# Editing a nanobody against archaeal histone A2

The target is archaeal histone A2 from *Candidatus* Prometheoarchaeum syntrophicum: MAKKKSKKIIINSKSQTNFMSKAPIKRFMKEQGASLVSDGAIELLIEQLEMQAKRTTKKALSLVKDEKRKRLSADDIVWASRE

The starting nanobody, numbered sequentially along its chain: QVQLVESGGGLVQAGDSLRLSCAASGRTDDIFVVAWFRQAPGKEREFVAAIRLIRGTTYYADSVRGRFTISKDNAKNTVNLRMNSLKSEDTAIYYCAALVNLRPLDNITDSMFDYWGQGTQVTVSS

In silico complex, binder last:
Amino acid sequence: MAKKKSKKIIINSKSQTNFMSKAPIKRFMKEQGASLVSDGAIELLIEQLEMQAKRTTKKALSLVKDEKRKRLSADDIVWASRE
Amino acid sequence: QVQLVESGGGLVQAGDSLRLSCAASGRTDDIFVVAWFRQAPGKEREFVAAIRLIRGTTYYADSVRGRFTISKDNAKNTVNLRMNSLKSEDTAIYYCAALVNLRPLDNITDSMFDYWGQGTQVTVSS
């Protein structure tokens, strides 16, 4: 209710882990028709893509483990992507 | 679906350090952000710190910047808040919260968060 009476300053610090670079993702977004792309939009898209990559990899690895194999193969990615 | 349990609270003296931990269980792979909030008696719950779990980006309320550090421990599946140089105004119940939707964090409010822990008391005596 009165939460807006005092200003809270949120200070963002840079991540130490960065698998996807902003510049190639920005170029990709522009190639898809986004003429102006904010830095915040790029960062959120990267986060979504990296989360999806994490989910797919973990699901694929569960199949490899269940079948007592060692190599993650393309078929495992196909299986994991159906979710 | 996601359960959060805080630990590490207690009574300390001003100037001391304390480490809080937030253990997550359940569907933890869906969590984008873990945050700490706190509520002092008679006050509204306020944001303290947050971490984006995928990229590790951290956010701090100005009142704790430079004194508190939020970090993740993937081996223990926990998010920790190291609180240094504690002051009496840091006395509060500290809550861990999880956000399972992708959201910008340019203005962090408690209503954004989907799952909450029970809270742990931190008391800083002068």

Every structure and binding effect here is a computed prediction, and none has been measured.

## 1. Ile31Val

The binder's Ile31, in CDR1, only grazes target Met51. Is Ile31Val predicted to favour binding or disfavour it?

Neither, it seems. Valine grazes the same methionine, so the lost carbon was probably contributing little. The starting design remains the incumbent, the best so far.

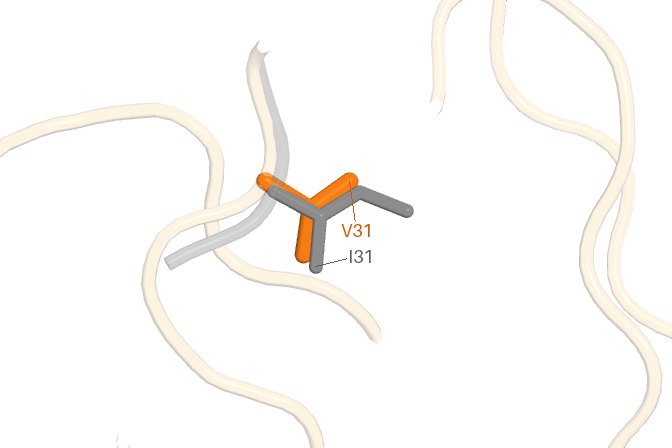
Ile31Val, with no target residue near enough to draw; close-ups show old side chains in gray, new ones in orange and target residues in blue. In every panel, a dashed line is a polar contact in that particular model; some don't hold up in repeat predictions, and the text doesn't count them.

## 2. Phe32Val

Next door, Phe32 rests against Glu47 and Met51 on a target helix. How does predicted binding shift, if at all, with Phe32Val?

It shifts downward, and the mutant has no reliable bound pose. Valine may be too short to reach the surface the ring covered. Phe32 stays.

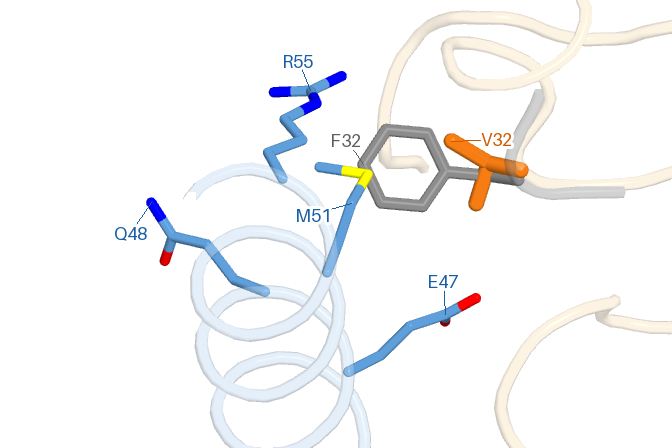
Phe32Val beside target Glu47, Gln48, Met51 and Arg55.

## 3. Phe32Arg/Thr58Gln/Met112Leu

Phe32 lies against target Glu47 and Met51, Thr58 in CDR2 hydrogen-bonds to target Ser13, and Met112 in CDR3 has no stable contact. True or false: Phe32Arg/Thr58Gln/Met112Leu changes predicted binding very little.

False; it improves, and this mutant becomes the incumbent. Arg32 still covers Met51 while adding a salt bridge to Glu47 and a hydrogen bond to Gln48, despite sitting near the target's positive Arg55. Gln58 only brushes target residues 10–12, and Leu112 stays out of contact. Arginine's long stem and charged tip plausibly suit this partly greasy, partly acidic patch, but no edit can be credited alone.

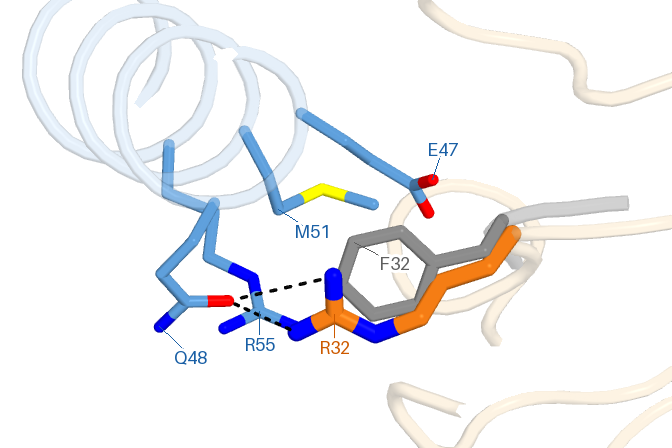
Phe32Arg among target Glu47, Gln48, Met51 and Arg55.

## 4. Ile54Glu

In CDR2, Ile54 leans on target Glu47, Glu50 and Met51. Is Ile54Glu likely to make the binder stickier?

No, predicted binding is about unchanged. Glu54 pairs with target Lys54 but also sits near the negative Glu50, and the binder's Asp30 loses its salt bridge to target Arg55. The gains and costs may cancel. Ile54 stays.

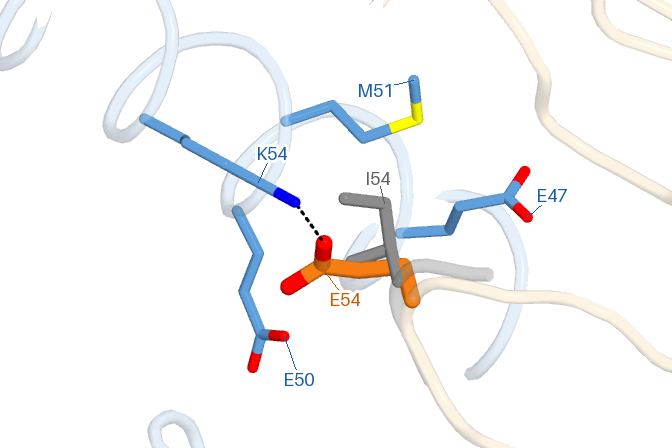
Ile54Glu with target Glu47, Glu50, Met51 and Lys54.

## 5. Thr28Glu/Arg55Ser/Asn101Thr/Asp110Glu

The binder's Arg55, in CDR2, forms salt bridges with target Glu43 and Glu50, hydrogen-bonds to Ser15, Asn18 and Met20, and lies against Ile46 and Glu47. Thr28, Asn101 and Asp110 make no lasting contact. Should Thr28Glu/Arg55Ser/Asn101Thr/Asp110Glu favour binding or disfavour it?

The prediction favours it, and all four edits carry forward. Ser55 trades arginine's network for a backbone-to-backbone hydrogen bond with target Thr17, while the other new residues stay clear of the target. Elsewhere, the binder's Gly56 and Thr57 now bond to target Ser15 and Gln16, and its Glu46 pairs with target Lys7. A smaller residue may let CDR2 settle against this target loop, though serine's own share is unknown.

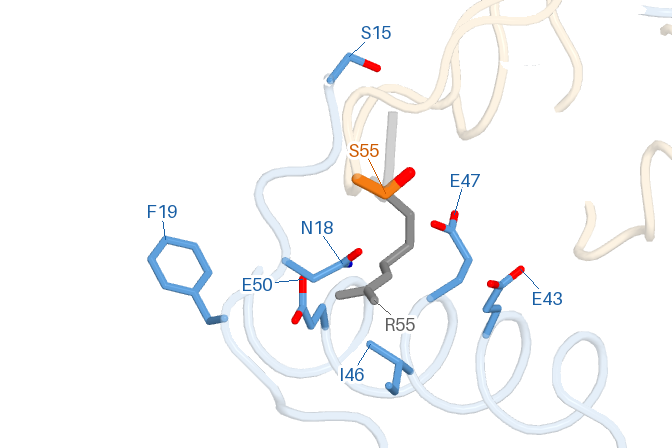
Arg55Ser near target Ser15, Asn18, Glu43, Ile46, Glu47 and Glu50.

## 6. Asp29Asn/Thr57Ser/Asp106Pro

Asp29 in CDR1 forms a salt bridge with target Lys58, Thr57 hydrogen-bonds to target Gln16, and Asp106 in CDR3 skims target Ile9. Which way, if any, does Asp29Asn/Thr57Ser/Asp106Pro move predicted binding?

Downward, so the incumbent stands. Asn29 still touches Lys58 but has no charge to pair with it, and the binder's Glu46 loses its bridge to target Lys7. Ser57 and Pro106 keep their predecessors' contacts. Lost charge pairing is a plausible cause, but any of the edits could contribute.

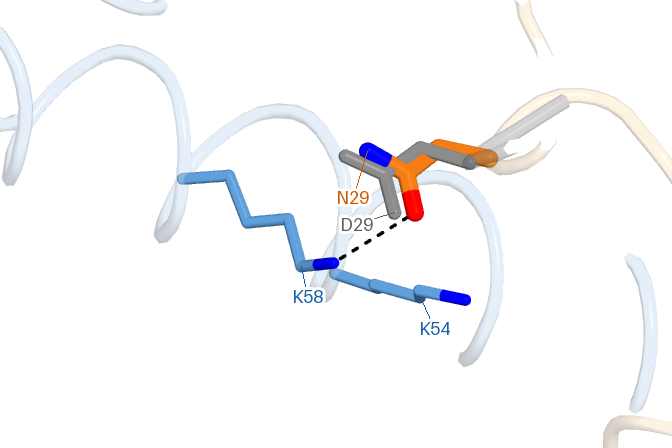
Asp29Asn beside target Lys54 and Lys58.

## 7. Arg32Phe/Ser55Arg/Asn107Asp

Arg32 engages target Glu47, Gln48 and Met51, Ser55 bonds to the backbone of target Thr17, and Asn107 in CDR3 grazes target Ser6 and Ile9. True or false: Arg32Phe/Ser55Arg/Asn107Asp leaves predicted binding much as it is.

True. Phe32 returns to Glu47 and Met51, the binder's Arg55 regains its bridges to Glu43 and Glu50, and Asp107 stays peripheral. Meanwhile Gly56 and Thr57 lose their bonds to the target loop. CDR2 seems to have alternative ways of holding on that are worth about the same. The incumbent is kept.

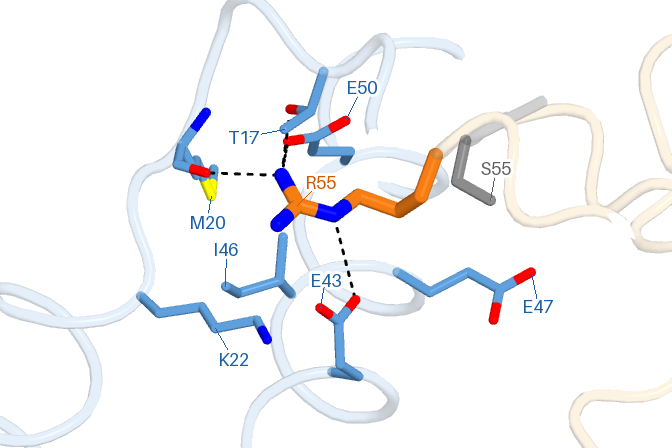
Ser55Arg with target Thr17, Met20, Glu43, Ile46, Glu47 and Glu50.

## 8. Asp30Ser

Asp30 in CDR1 forms a salt bridge with the target's Arg55. Would you expect Asp30Ser to make the binder stickier?

No, it is likely less sticky. Serine merely brushes target Met51 and Arg55, and the neighbouring Asp29 loses its packing against target Lys58. As a lone edit, this is good evidence that the basic stretch of helix prefers an acidic partner. Asp30 stays.

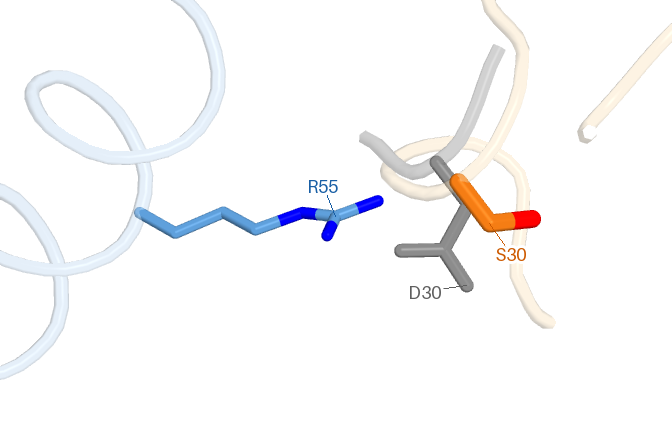
Asp30Ser facing target Arg55.

## 9. Arg32Leu/Tyr59Arg/Leu102Arg

Arg32 contacts target Glu47, Gln48 and Met51. Tyr59 in CDR2 covers Ile9 and Ile11 on a target strand, and Leu102 in CDR3 sits against target Leu44 and Glu47. Does the prediction favour or disfavour Arg32Leu/Tyr59Arg/Leu102Arg?

It disfavours it heavily, and no trustworthy pose emerges. Putting charges against greasy residues may be costly, and leucine at 32 cannot pair with Glu47. The blame cannot be divided among the edits, and all are dropped.

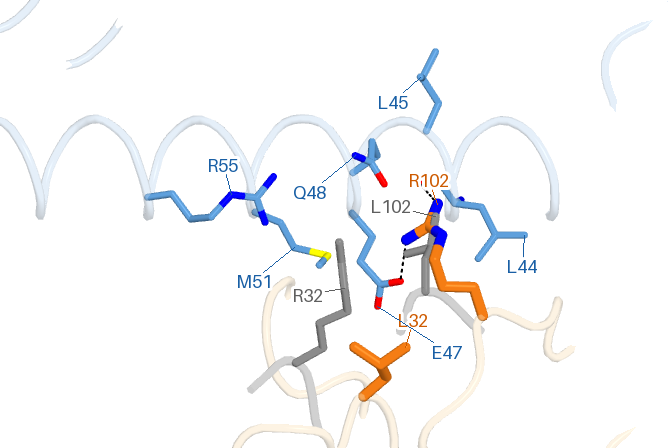
Leu102Arg and Arg32Leu near target Leu44, Glu47, Gln48 and Met51.

## 10. Arg32Phe/Ser55Arg/Gln58Thr/Asn107Asp

In the incumbent, Gln58 hydrogen-bonds to target Asn12 and Ser15. Arg32 holds target Glu47, Gln48 and Met51, Ser55 bonds to Thr17, and Asn107 skims Ser6 and Ile9. How does modelled binding shift with Arg32Phe/Ser55Arg/Gln58Thr/Asn107Asp?

It hardly shifts, and the incumbent remains. Phe32 and the binder's Arg55 largely resume their old contacts, while Thr58 and Asp107 touch the target only lightly.

Positions 32, 55 and 58 are all back to their starting residues here, at no clear cost. The earlier gains may therefore owe something to edits away from the interface, unless Asp107 compensates. The contacts don't settle it.

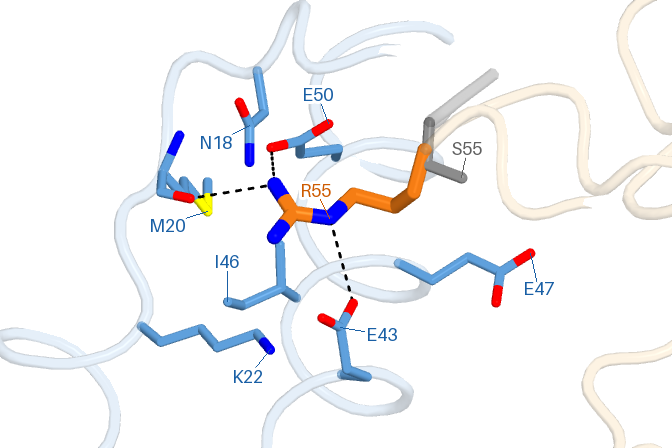
Ser55Arg with target Asn18, Met20, Glu43, Ile46 and Glu50.

## 11. Tyr59Trp/Leu102Phe/Arg103Lys

Tyr59 lies over target Ile9 and Ile11, Leu102 meets target Leu44 and Glu47, and Arg103 just reaches Leu44. True or false: Tyr59Trp/Leu102Phe/Arg103Lys has little effect on predicted binding.

False; it deteriorates, and the edits are discarded. Trp59 keeps only Ile9, Phe102 swaps Glu47 for Gln48, and Lys103 remains marginal. The binder's Gly56 and Thr57 also lose their bonds to the target loop. The larger rings may fit poorly and nudge the binder out of place.

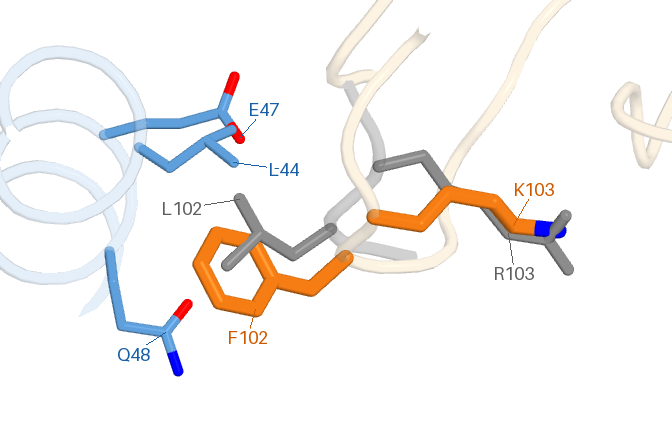
Leu102Phe and Arg103Lys beside target Leu44, Glu47 and Gln48.

## 12. Asp30Glu/Ile54Trp/Gln58Asn/Asp106Trp

Asp30 pairs with target Arg55, and Ile54 rests on target Glu47, Glu50 and Met51. Gln58 bonds to target Asn12 and Ser15, while Asp106 grazes Ile9. Is Asp30Glu/Ile54Trp/Gln58Asn/Asp106Trp likely to be stickier?

No, it is predicted to be far less sticky, with no dependable pose. Position 54 accepted glutamate, but tryptophan may be too bulky there. The other edits could matter just as much, and none is kept.

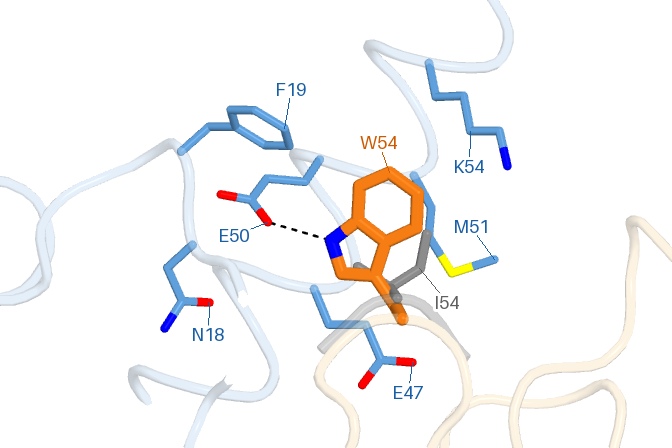
Ile54Trp among target Asn18, Phe19, Glu47, Glu50, Met51 and Lys54.

## 13. Asp29Ser/Arg32Gly/Ile54Tyr/Gly56Asp

Asp29 pairs with target Lys58, Arg32 and Ile54 share the helix surface around target Glu47 and Met51, and Gly56 bonds through its backbone to target Ser15. Is Asp29Ser/Arg32Gly/Ile54Tyr/Gly56Asp expected to help binding or hurt it?

It is predicted to hurt badly, and the binder cannot be placed with confidence. The mutant removes the side chains that paired with Lys58 and Glu47, adds bulk at 54 and replaces a flexible glycine. Any of these could be responsible. The incumbent stands.

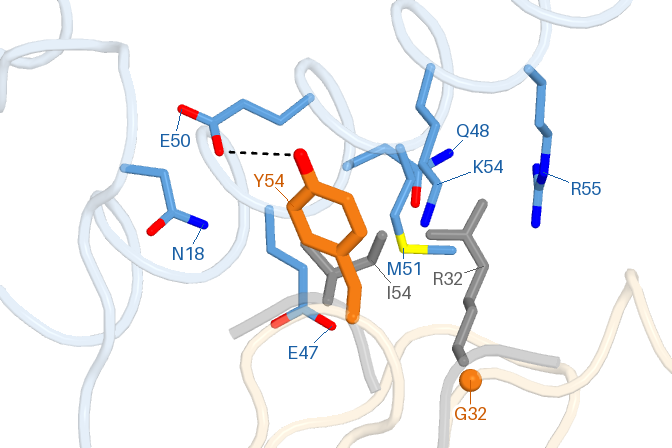
Ile54Tyr and Arg32Gly near target Glu47, Gln48, Glu50, Met51 and Lys54.

## 14. Pro104Val

Pro104 in CDR3 presses against target Leu44. Does predicted binding shift with Pro104Val, and which way?

It shifts upward, making this mutant the incumbent. Yet valine touches Leu44 only faintly, so the local contact doesn't explain the gain. Elsewhere, the backbones of Asp29 and Ile54 gain hydrogen bonds to target Lys54 and Thr17, while contacts with Ser15 and Ile54's packing on Met51 are lost. Removing proline's rigid ring may let the binder reseat itself.

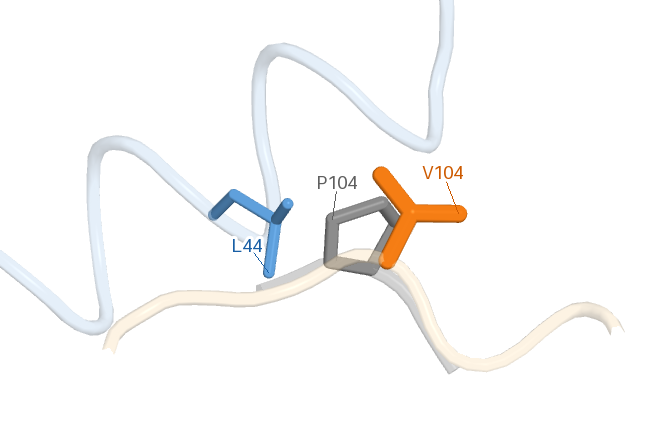
Pro104Val beside target Leu44.

## 15. Thr57Ser

Thr57 in CDR2 hydrogen-bonds to target Gln16. True or false: Thr57Ser makes little difference to predicted binding.

False; it worsens, so Thr57 stays. Ser57 bonds to target Glu43 instead. Serine kept the Gln16 bond in mutant 6, which also fared worse, so that bond may not be the whole story. Threonine's branched side chain probably helps hold this stretch in shape.

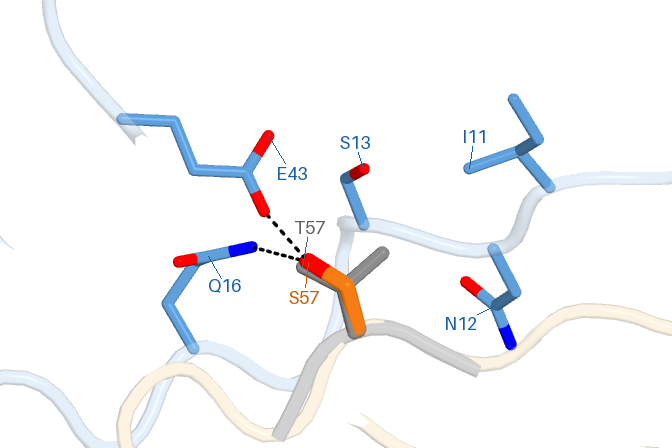
Thr57Ser with target Ile11, Asn12, Ser13, Gln16 and Glu43.

## 16. Ile108Val

Ile108 in CDR3 nestles against target Ile9. Is Ile108Val likely to make the binder stickier?

No, it is likely unchanged. Valine keeps the Ile9 contact, and the binder's Ile54 regains target Met51. Either branched hydrophobic residue seems sufficient, and the incumbent keeps Ile108.

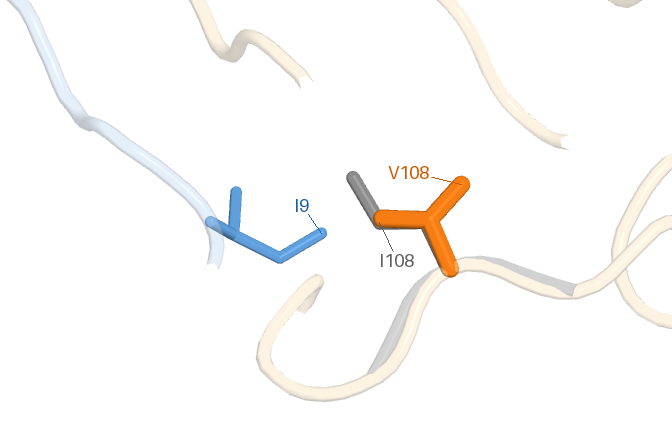
Ile108Val against target Ile9.

## What this target wants

The best design is mutant 14, which carries Thr28Glu/Phe32Arg/Arg55Ser/Thr58Gln/Asn101Thr/Pro104Val/Asp110Glu/Met112Leu. It is predicted to bind far better than the start, with moderate confidence in the modelled interface.

Its sequence is: QVQLVESGGGLVQAGDSLRLSCAASGREDDIRVVAWFRQAPGKEREFVAAIRLISGTQYYADSVRGRFTISKDNAKNTVNLRMNSLKSEDTAIYYCAALVTLRVLDNITESLFDYWGQGTQVTVSS

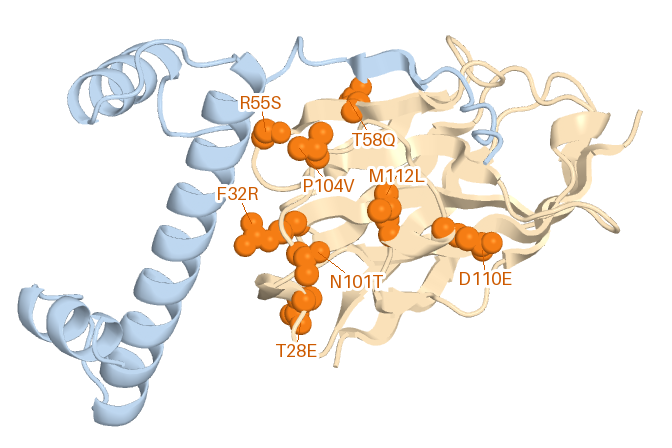
The final complex, with the target in pale blue, the binder in pale orange and side chains that differ from the start as orange spheres.

Along the target's helix, the predictions favour matching charges. The binder's Asp30 faces target Arg55 and, with less direct evidence, Asp29 suits target Lys58. Binder position 32 needs reach, with either arginine or phenylalanine spanning target Glu47 and Met51. The binder's Arg52 also pairs with Glu47, though it was never varied.

Along the target's N-terminal strand and loop, the models favour backbone pairing backed by hydrophobic cover. Binder residues 55, 58, 60 and 62 bond to the backbones of target Thr17, Asn12, Ile10 and Lys8, and position 57 prefers threonine to serine. The binder's Phe47, Tyr59 and an isoleucine or valine at 108 cover target Ile9. Nearby in CDR3, Leu102 meets target Leu44, and valine does better than proline at 104.

The predictions argue against shrinking binder position 32 or removing the acid at 30. Large rings at 54, and arginine or extra bulk at 59 and 102, also look risky, although they were only tried alongside other edits.